# Design review of a minibinder against alkylmercury lyase

The target was alkylmercury lyase from Actinomycetes.

Target sequence: MRIELLVVADCPHESVAAGVLTTALSDIGLGSLGFTVTVIESQHDAELRHFIGSPTICVDGADVFPQPERPAAIACRRYPGRTGAPALRELRQALKRAAALSTAQ

Starting binder sequence: QSEFERYVRLHADEPFLREHLTRMIRRFYRRFGSSSSSSSGASSSSSSLAEARRRLMRRIQEQIQYYYEQERNQ

Backbone model:
Amino acid sequence: MRIELLVVADCPHESVAAGVLTTALSDIGLGSLGFTVTVIESQHDAELRHFIGSPTICVDGADVFPQPERPAAIACRRYPGRTGAPALRELRQALKRAAALSTAQ
Amino acid sequence: QSEFERYVRLHADEPFLREHLTRMIRRFYRRFGSSSSSSSGASSSSSSLAEARRRLMRRIQEQIQYYYEQERNQ
Repeated sequence: MRIELLVVADCPHESVAAGVLTTALSDIGLGSLGFTVTVIESQHDAELRHFIGSPTICVDGADVFPQPERPAAIACRRYPGRTGAPALRELRQALKRAAALSTAQ
Repeated sequence: QSEFERYVRLHADEPFLREHLTRMIRRFYRRFGSSSSSSSGASSSSSSLAEARRRLMRRIQEQIQYYYEQERNQ
């Protein structure tokens, strides 16, 4: 199970998103797993990852909050509550779903 | 105050979006001109700077549009 935090260069919300992700992983018993930070610098890379804005959290290459109809772009991502990062509760739930899918395959 | 900062203030009301765009604007100025708004001195090189300024404005406009289109899906 590979966890990635995708950001644009100089993203102002990177450290907040990293903190929320760290907390969420710890809360669900996956704190030893860690994650990598990947900077998306081109439209081509955004398209390859289906990156729909910074920050984005992926598990095994799949966005944990998928919006498949939204076009890939190097942009700021808007989260519910008009914040720059996903809410802790929603992220915990999304990571649990991703972990369950990884185990079933 | 630059034309880019005025545009952002008028068209982007969410602080997280403003912060993102402001960093993009600051990076532009680092690359093309520390505070030399001396559009005065750059007749022959001004076409390159003018093009770079147009690209930045387009980029800002596109990111604002993209950001607010997310409302319909959330």

All structures were computed, and every effect on binding was inferred from those models rather than measured.

1. The first swap was Q65A, in the binder's third helix, where the glutamine had no consistent contact with the target. Predicted binding came out about equal to that of the starting design, which remained the template. Alanine made no steady contact either, suggesting that this side chain contributed little to the interface.

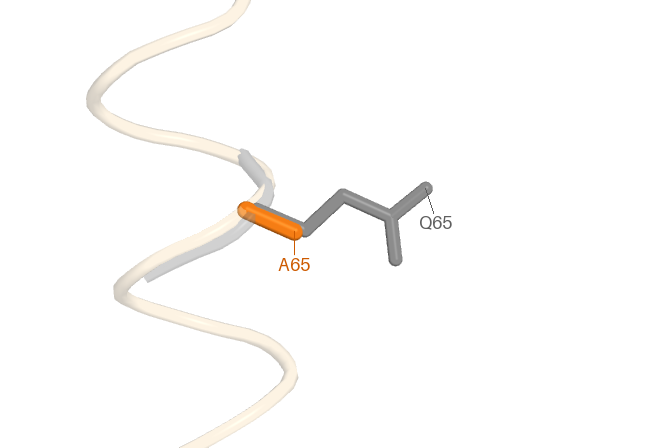
Q65A, with no target residue close enough to draw; close-ups show the old side chain in gray, the new one in orange and any target residues in blue. These views use one predicted model apiece and draw its polar contacts as dashes; a bond that most other predictions lack is treated as absent in the text.

2. S2N changed a loop serine near the binder's N terminus that had no regular partner on the target. The variant was predicted to bind about as well as the template, and the swap was not kept. Asparagine also found no partner, which probably explained the tie.

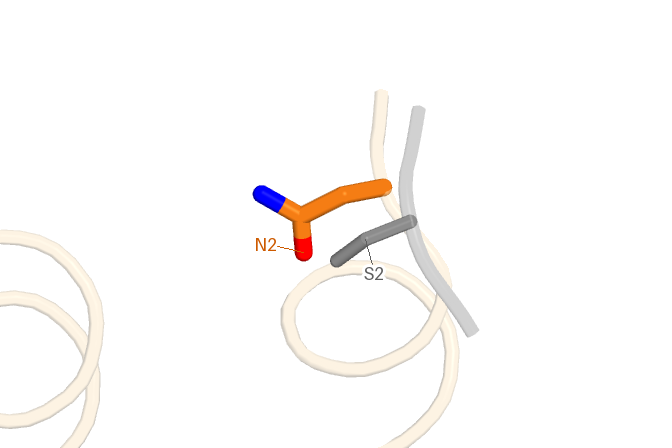
S2N, with no target residue near enough to be shown.

3. Q63N shortened a third-helix glutamine that hydrogen-bonded to the backbone of target I74 and rested against A75. According to the prediction, the variant bound much like the template, which stayed unchanged. Asparagine still touched target A75 and bonded to the backbone of C76 instead, so one backbone bond appeared to stand in for another.

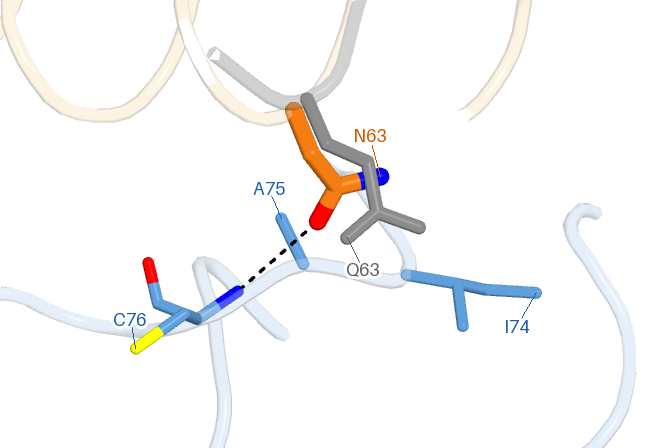
Q63N beside target I74, A75 and C76.

4. E71K reversed the charge of a third-helix glutamate that lay against target R78 and formed a salt bridge with it. With this swap, modelled binding came out weaker than for the template, so E71 stayed. The variant could not be placed reliably on the target. A likely cause was that lysine removed the salt bridge and brought a positive charge toward the arginine.

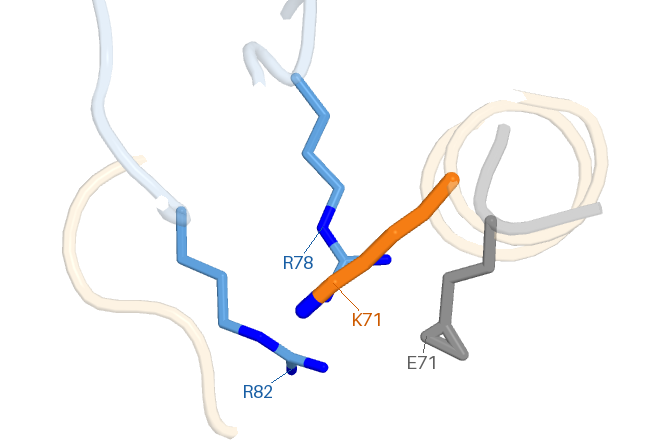
E71K laid onto the template's pose, with target R78 and R82.

5. Q74A trimmed the binder's last residue, a loop glutamine that only grazed target Q67. The variant's expected binding was about the same as the template's, and it was not carried forward. Alanine had no lasting contact with the target, implying that the original touch was worth little.

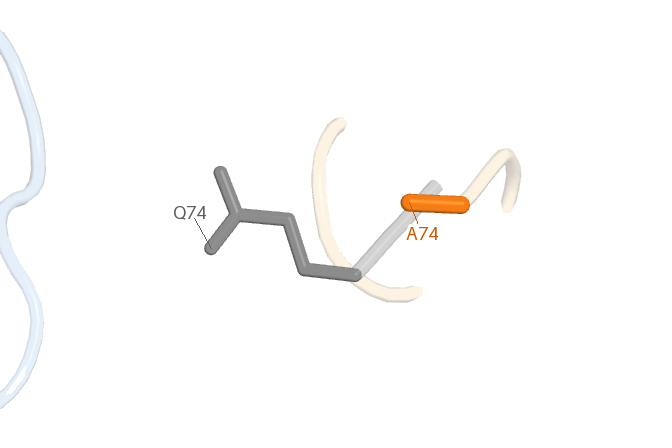
Q74A, with the old binder laid onto the new pose and no target residue close enough to draw.

6. Y66P replaced a third-helix tyrosine that nestled among target I52, R70, P71, A73 and A75. It also hydrogen-bonded to the backbones of target I52 and P71, while its own backbone bonded to R70. According to the prediction, the variant bound far worse than the template, and Y66 was retained. No dependable pose emerged. Proline lacks the aromatic ring and hydroxyl and tends to break helices, so both lost contacts and a distorted backbone may have contributed.

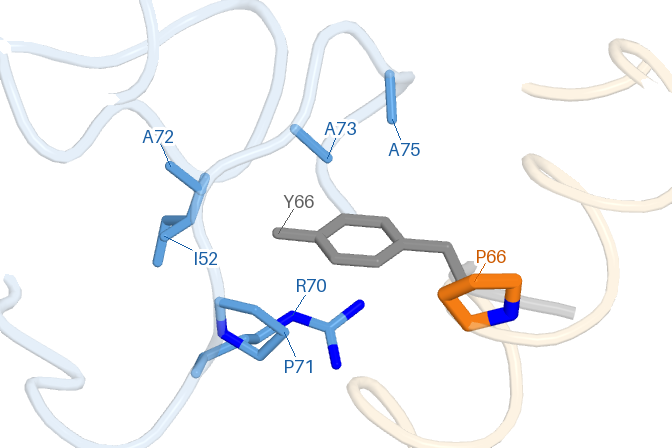
Y66P laid onto the template's pose, among target I52, R70, P71, A72, A73 and A75.

7. Q74L put a hydrophobic side chain in place of the terminal glutamine that brushed target Q67. Computed binding came out about level with the template, which was left as it was. Leucine settled against target R78 and P80, but contacts made by a presumably mobile chain end seemed to add little.

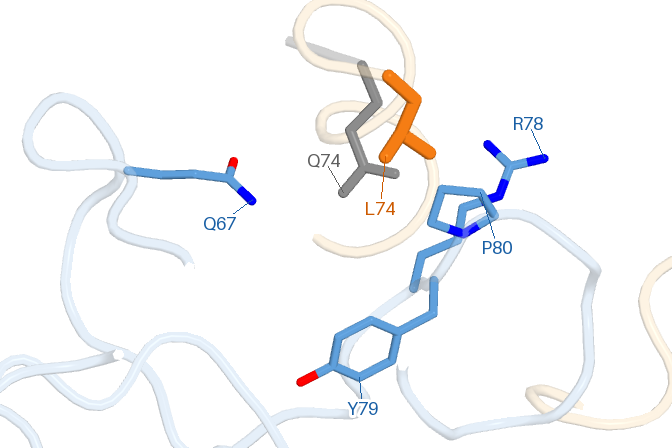
Q74L with target Q67, R78, Y79 and P80.

8. Y68K exchanged a third-helix tyrosine that had no persistent target contact for lysine. This variant was predicted to bind worse than the template and was dropped. Its position on the target was uncertain, and direct contacts did not explain the loss. The tyrosine may have supported the binder's own fold, or the added charge may have been unwelcome near target R78.

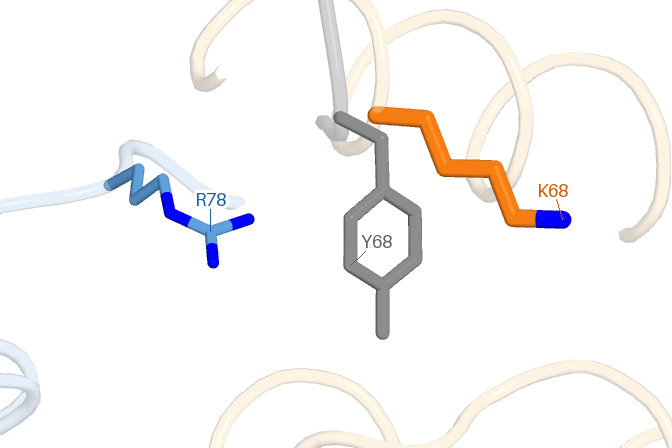
Y68K near target R78.

9. F16N placed a small polar residue in the second helix, where phenylalanine had leaned on target H13, R82, T83 and G84. According to the prediction, the variant bound better, and it became the new template. Asparagine stayed against target H13 and T83, hydrogen-bonded to the T83 backbone, and bonded through its own backbone to H13. This fairly polar patch seemed to suit a compact amide better than a bulky ring.

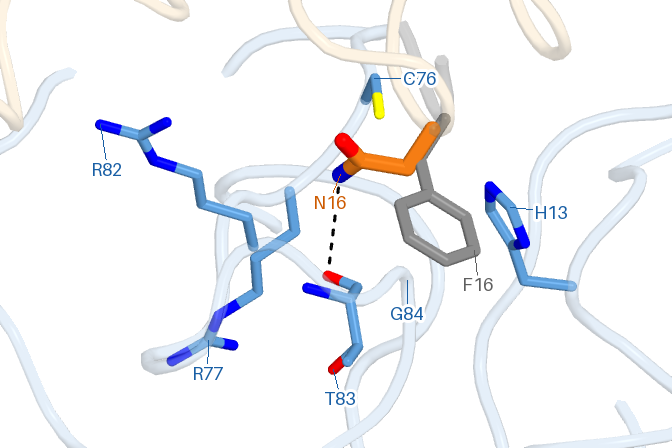
F16N among target H13, C76, R77, R82, T83 and G84.

10. E19V, made on the template now carrying N16, replaced a second-helix glutamate that sat against target P12. Predicted binding came out far weaker, and E19 stayed. The model gave no trustworthy placement, and the P12 contact alone hardly accounted for so large a drop. Valine branches close to the backbone and is less favorable in helices, so it may have unsettled this stretch.

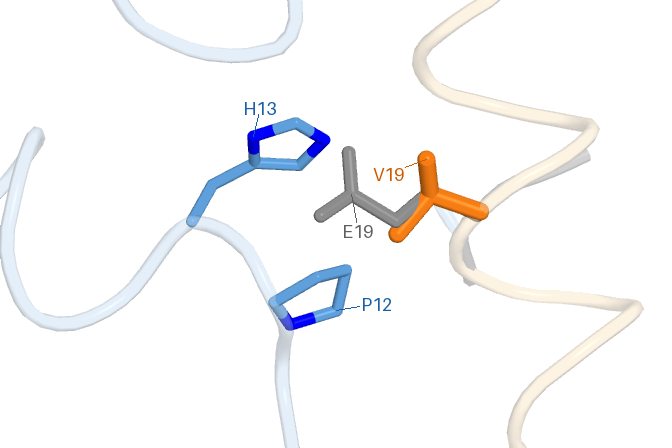
E19V beside target P12 and H13.

11. N16Y put a ring back at binder position 16, where asparagine touched and hydrogen-bonded to target H13 and T83. The variant was modelled as binding worse than the template, so N16 was kept. Tyrosine contacted target H13, C76, R82, T83 and G84 and still bonded to the T83 backbone. However, the bond to H13 disappeared, and binder R23 lost its contact and salt bridge with target D10. Together with step 9, this suggested that a ring here interfered with nearby polar interactions, despite touching more of the target.

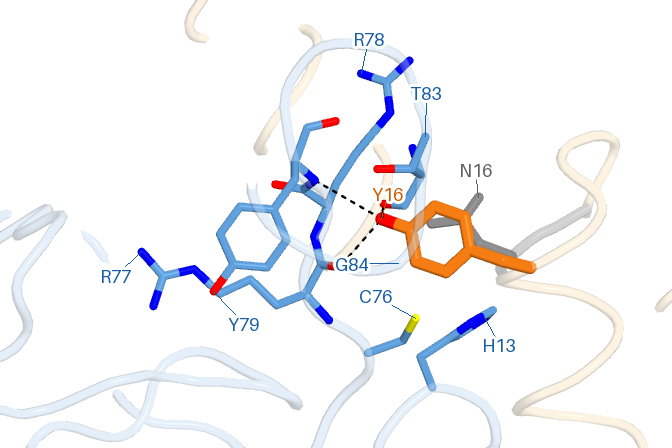
N16Y with target residues including H13, C76, T83 and G84.

12. Q63N came up again, now alongside N16, with the glutamine still bonded to the backbone of target I74 and touching A75. According to the prediction, the variant bound far worse than the template, and Q63 remained. It had no reliable pose, although the same swap had been neutral in step 3. The contacts did not explain the difference; perhaps N16 had shifted the binder enough to put the target backbone beyond a shorter side chain's reach.

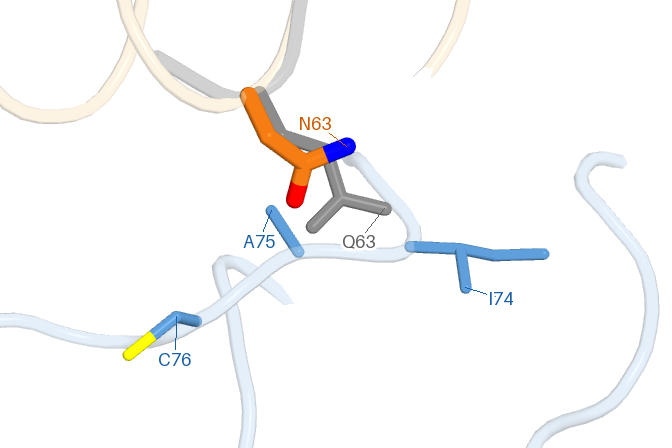
Q63N laid onto the pose of the N16 template, with target I74, A75 and C76.

13. E14D shortened a binder loop glutamate that formed a salt bridge with target R78 and touched R82. With this swap, computed binding came out stronger, and the design with D14 and N16 became the template. Aspartate kept the salt bridge but left R82. Binder N16 gained hydrogen bonds to target H13 and the R82 backbone, while losing the bond from its own backbone to H13. Binder R23 traded its packing and salt bridge with target D10 for a bond to that residue's backbone. The shorter acid may have let its neighbors settle more favorably.

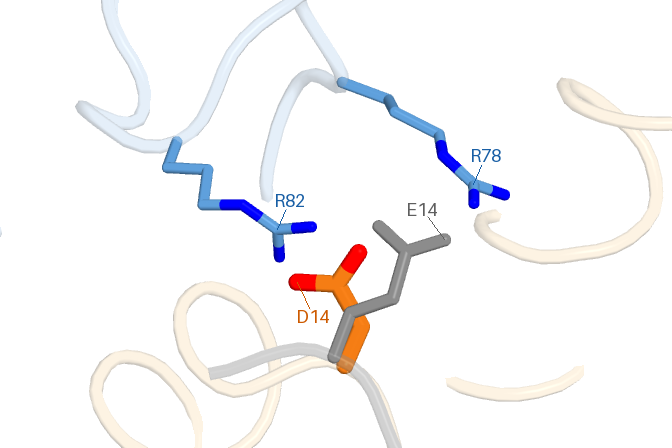
E14D with target R78 and R82.

14. Y68W enlarged the third-helix tyrosine, which in this template made only glancing contact with target R78. The variant was predicted to bind worse and was set aside. Tryptophan pressed against target R78, and binder Q70 gained a contact with R77 and a bond to the C76 backbone. Meanwhile, binder N16 lost its hydrogen bonds to target H13 and the R82 backbone. The larger ring may have tilted the binder, gaining local contacts at a greater cost elsewhere.

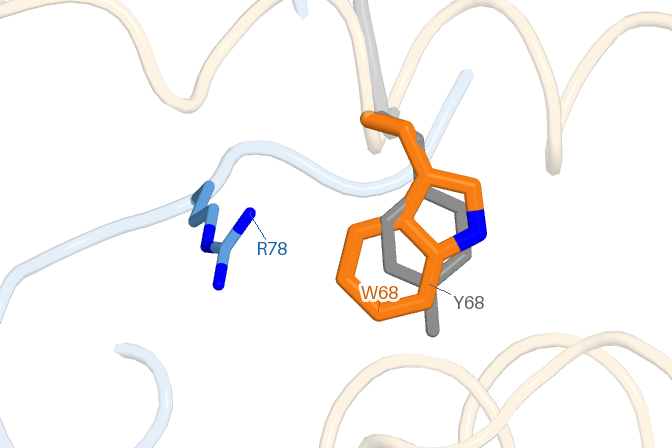
Y68W next to target R78.

15. R27M removed the charge of a second-helix arginine that lay against target A9 and formed a salt bridge with D10. According to the prediction, the variant bound far worse than the template, so R27 stayed. No convincing arrangement of the complex was found. Methionine is long and flexible but cannot pair with an acid, which pointed to the lost salt bridge as the likely cause.

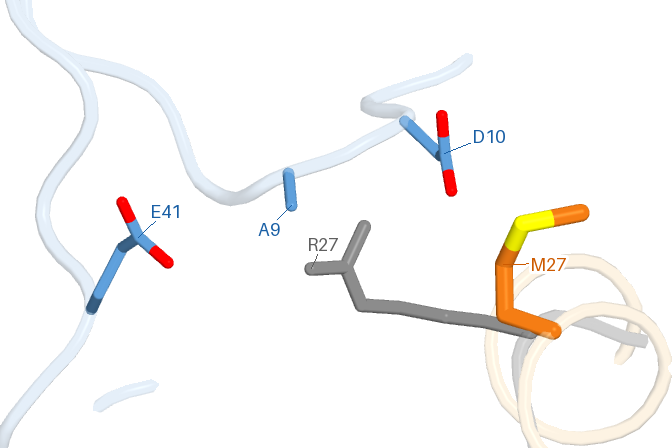
R27M laid onto the template's pose, with target A9, D10 and E41.

16. H20E introduced an acid in the second helix, where histidine fitted against target V8, P12 and C76. Modelled binding came out far weaker than for the template, and the swap was discarded. The variant's placement was too uncertain to assign contacts. That patch is largely nonpolar, so covering it with a charged carboxylate instead of a ring was probably costly.

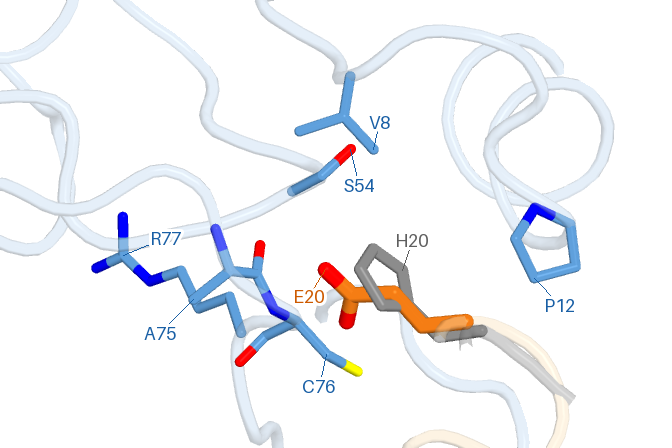
H20E laid onto the template's pose, with target residues including V8, P12 and C76.

The best design was the template from step 13, carrying E14D and F16N, and it was predicted to bind far better than the start, with a confidently modelled interface.

Final binder sequence: QSEFERYVRLHADDPNLREHLTRMIRRFYRRFGSSSSSSSGASSSSSSLAEARRRLMRRIQEQIQYYYEQERNQ

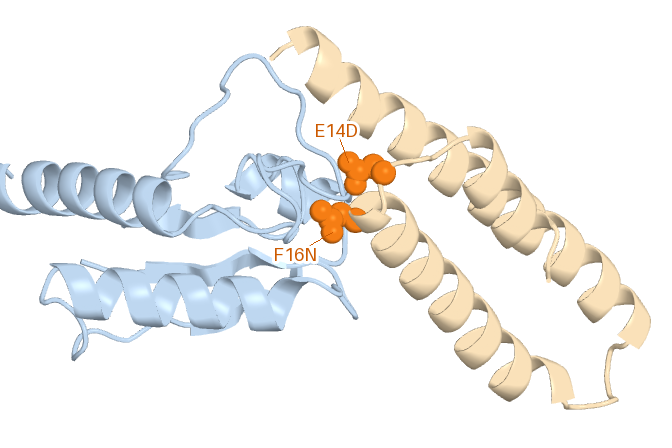
The whole final complex, with the target in pale blue, the binder in pale orange and the side chains changed by E14D and F16N as orange spheres.

The predictions favored a binder that laid its second and third helices against a site made mostly of target loops. Charges were matched to the target: binder D14 and E71 paired with target R78, and binder R27 and R30 with target D10. The shorter acid was preferred at position 14. R30 was never varied, nor were the interface residues R23, Y67 and Q70, so their importance remained untested.

In the binder's second helix, the models favored a small hydrogen-bonding amide at 16, glutamate over valine at 19, and histidine over an acid at 20, facing target V8, P12 and C76. In the third, they favored keeping Y66, whose ring and hydroxyl suited the patch around target I52 and P71, and the full reach of Q63 toward the target backbone. Binder Y68 outperformed both replacements despite scant direct contact, whereas the swaps at 2, 65 and 74 made little difference.

The predictions argued against aromatic rings at binder position 16, proline at 66, lysine at 71 and loss of the positive charge at 27. They also cautioned against treating extra contacts as a gain, or assuming that a swap tolerated on one template would be tolerated on the next.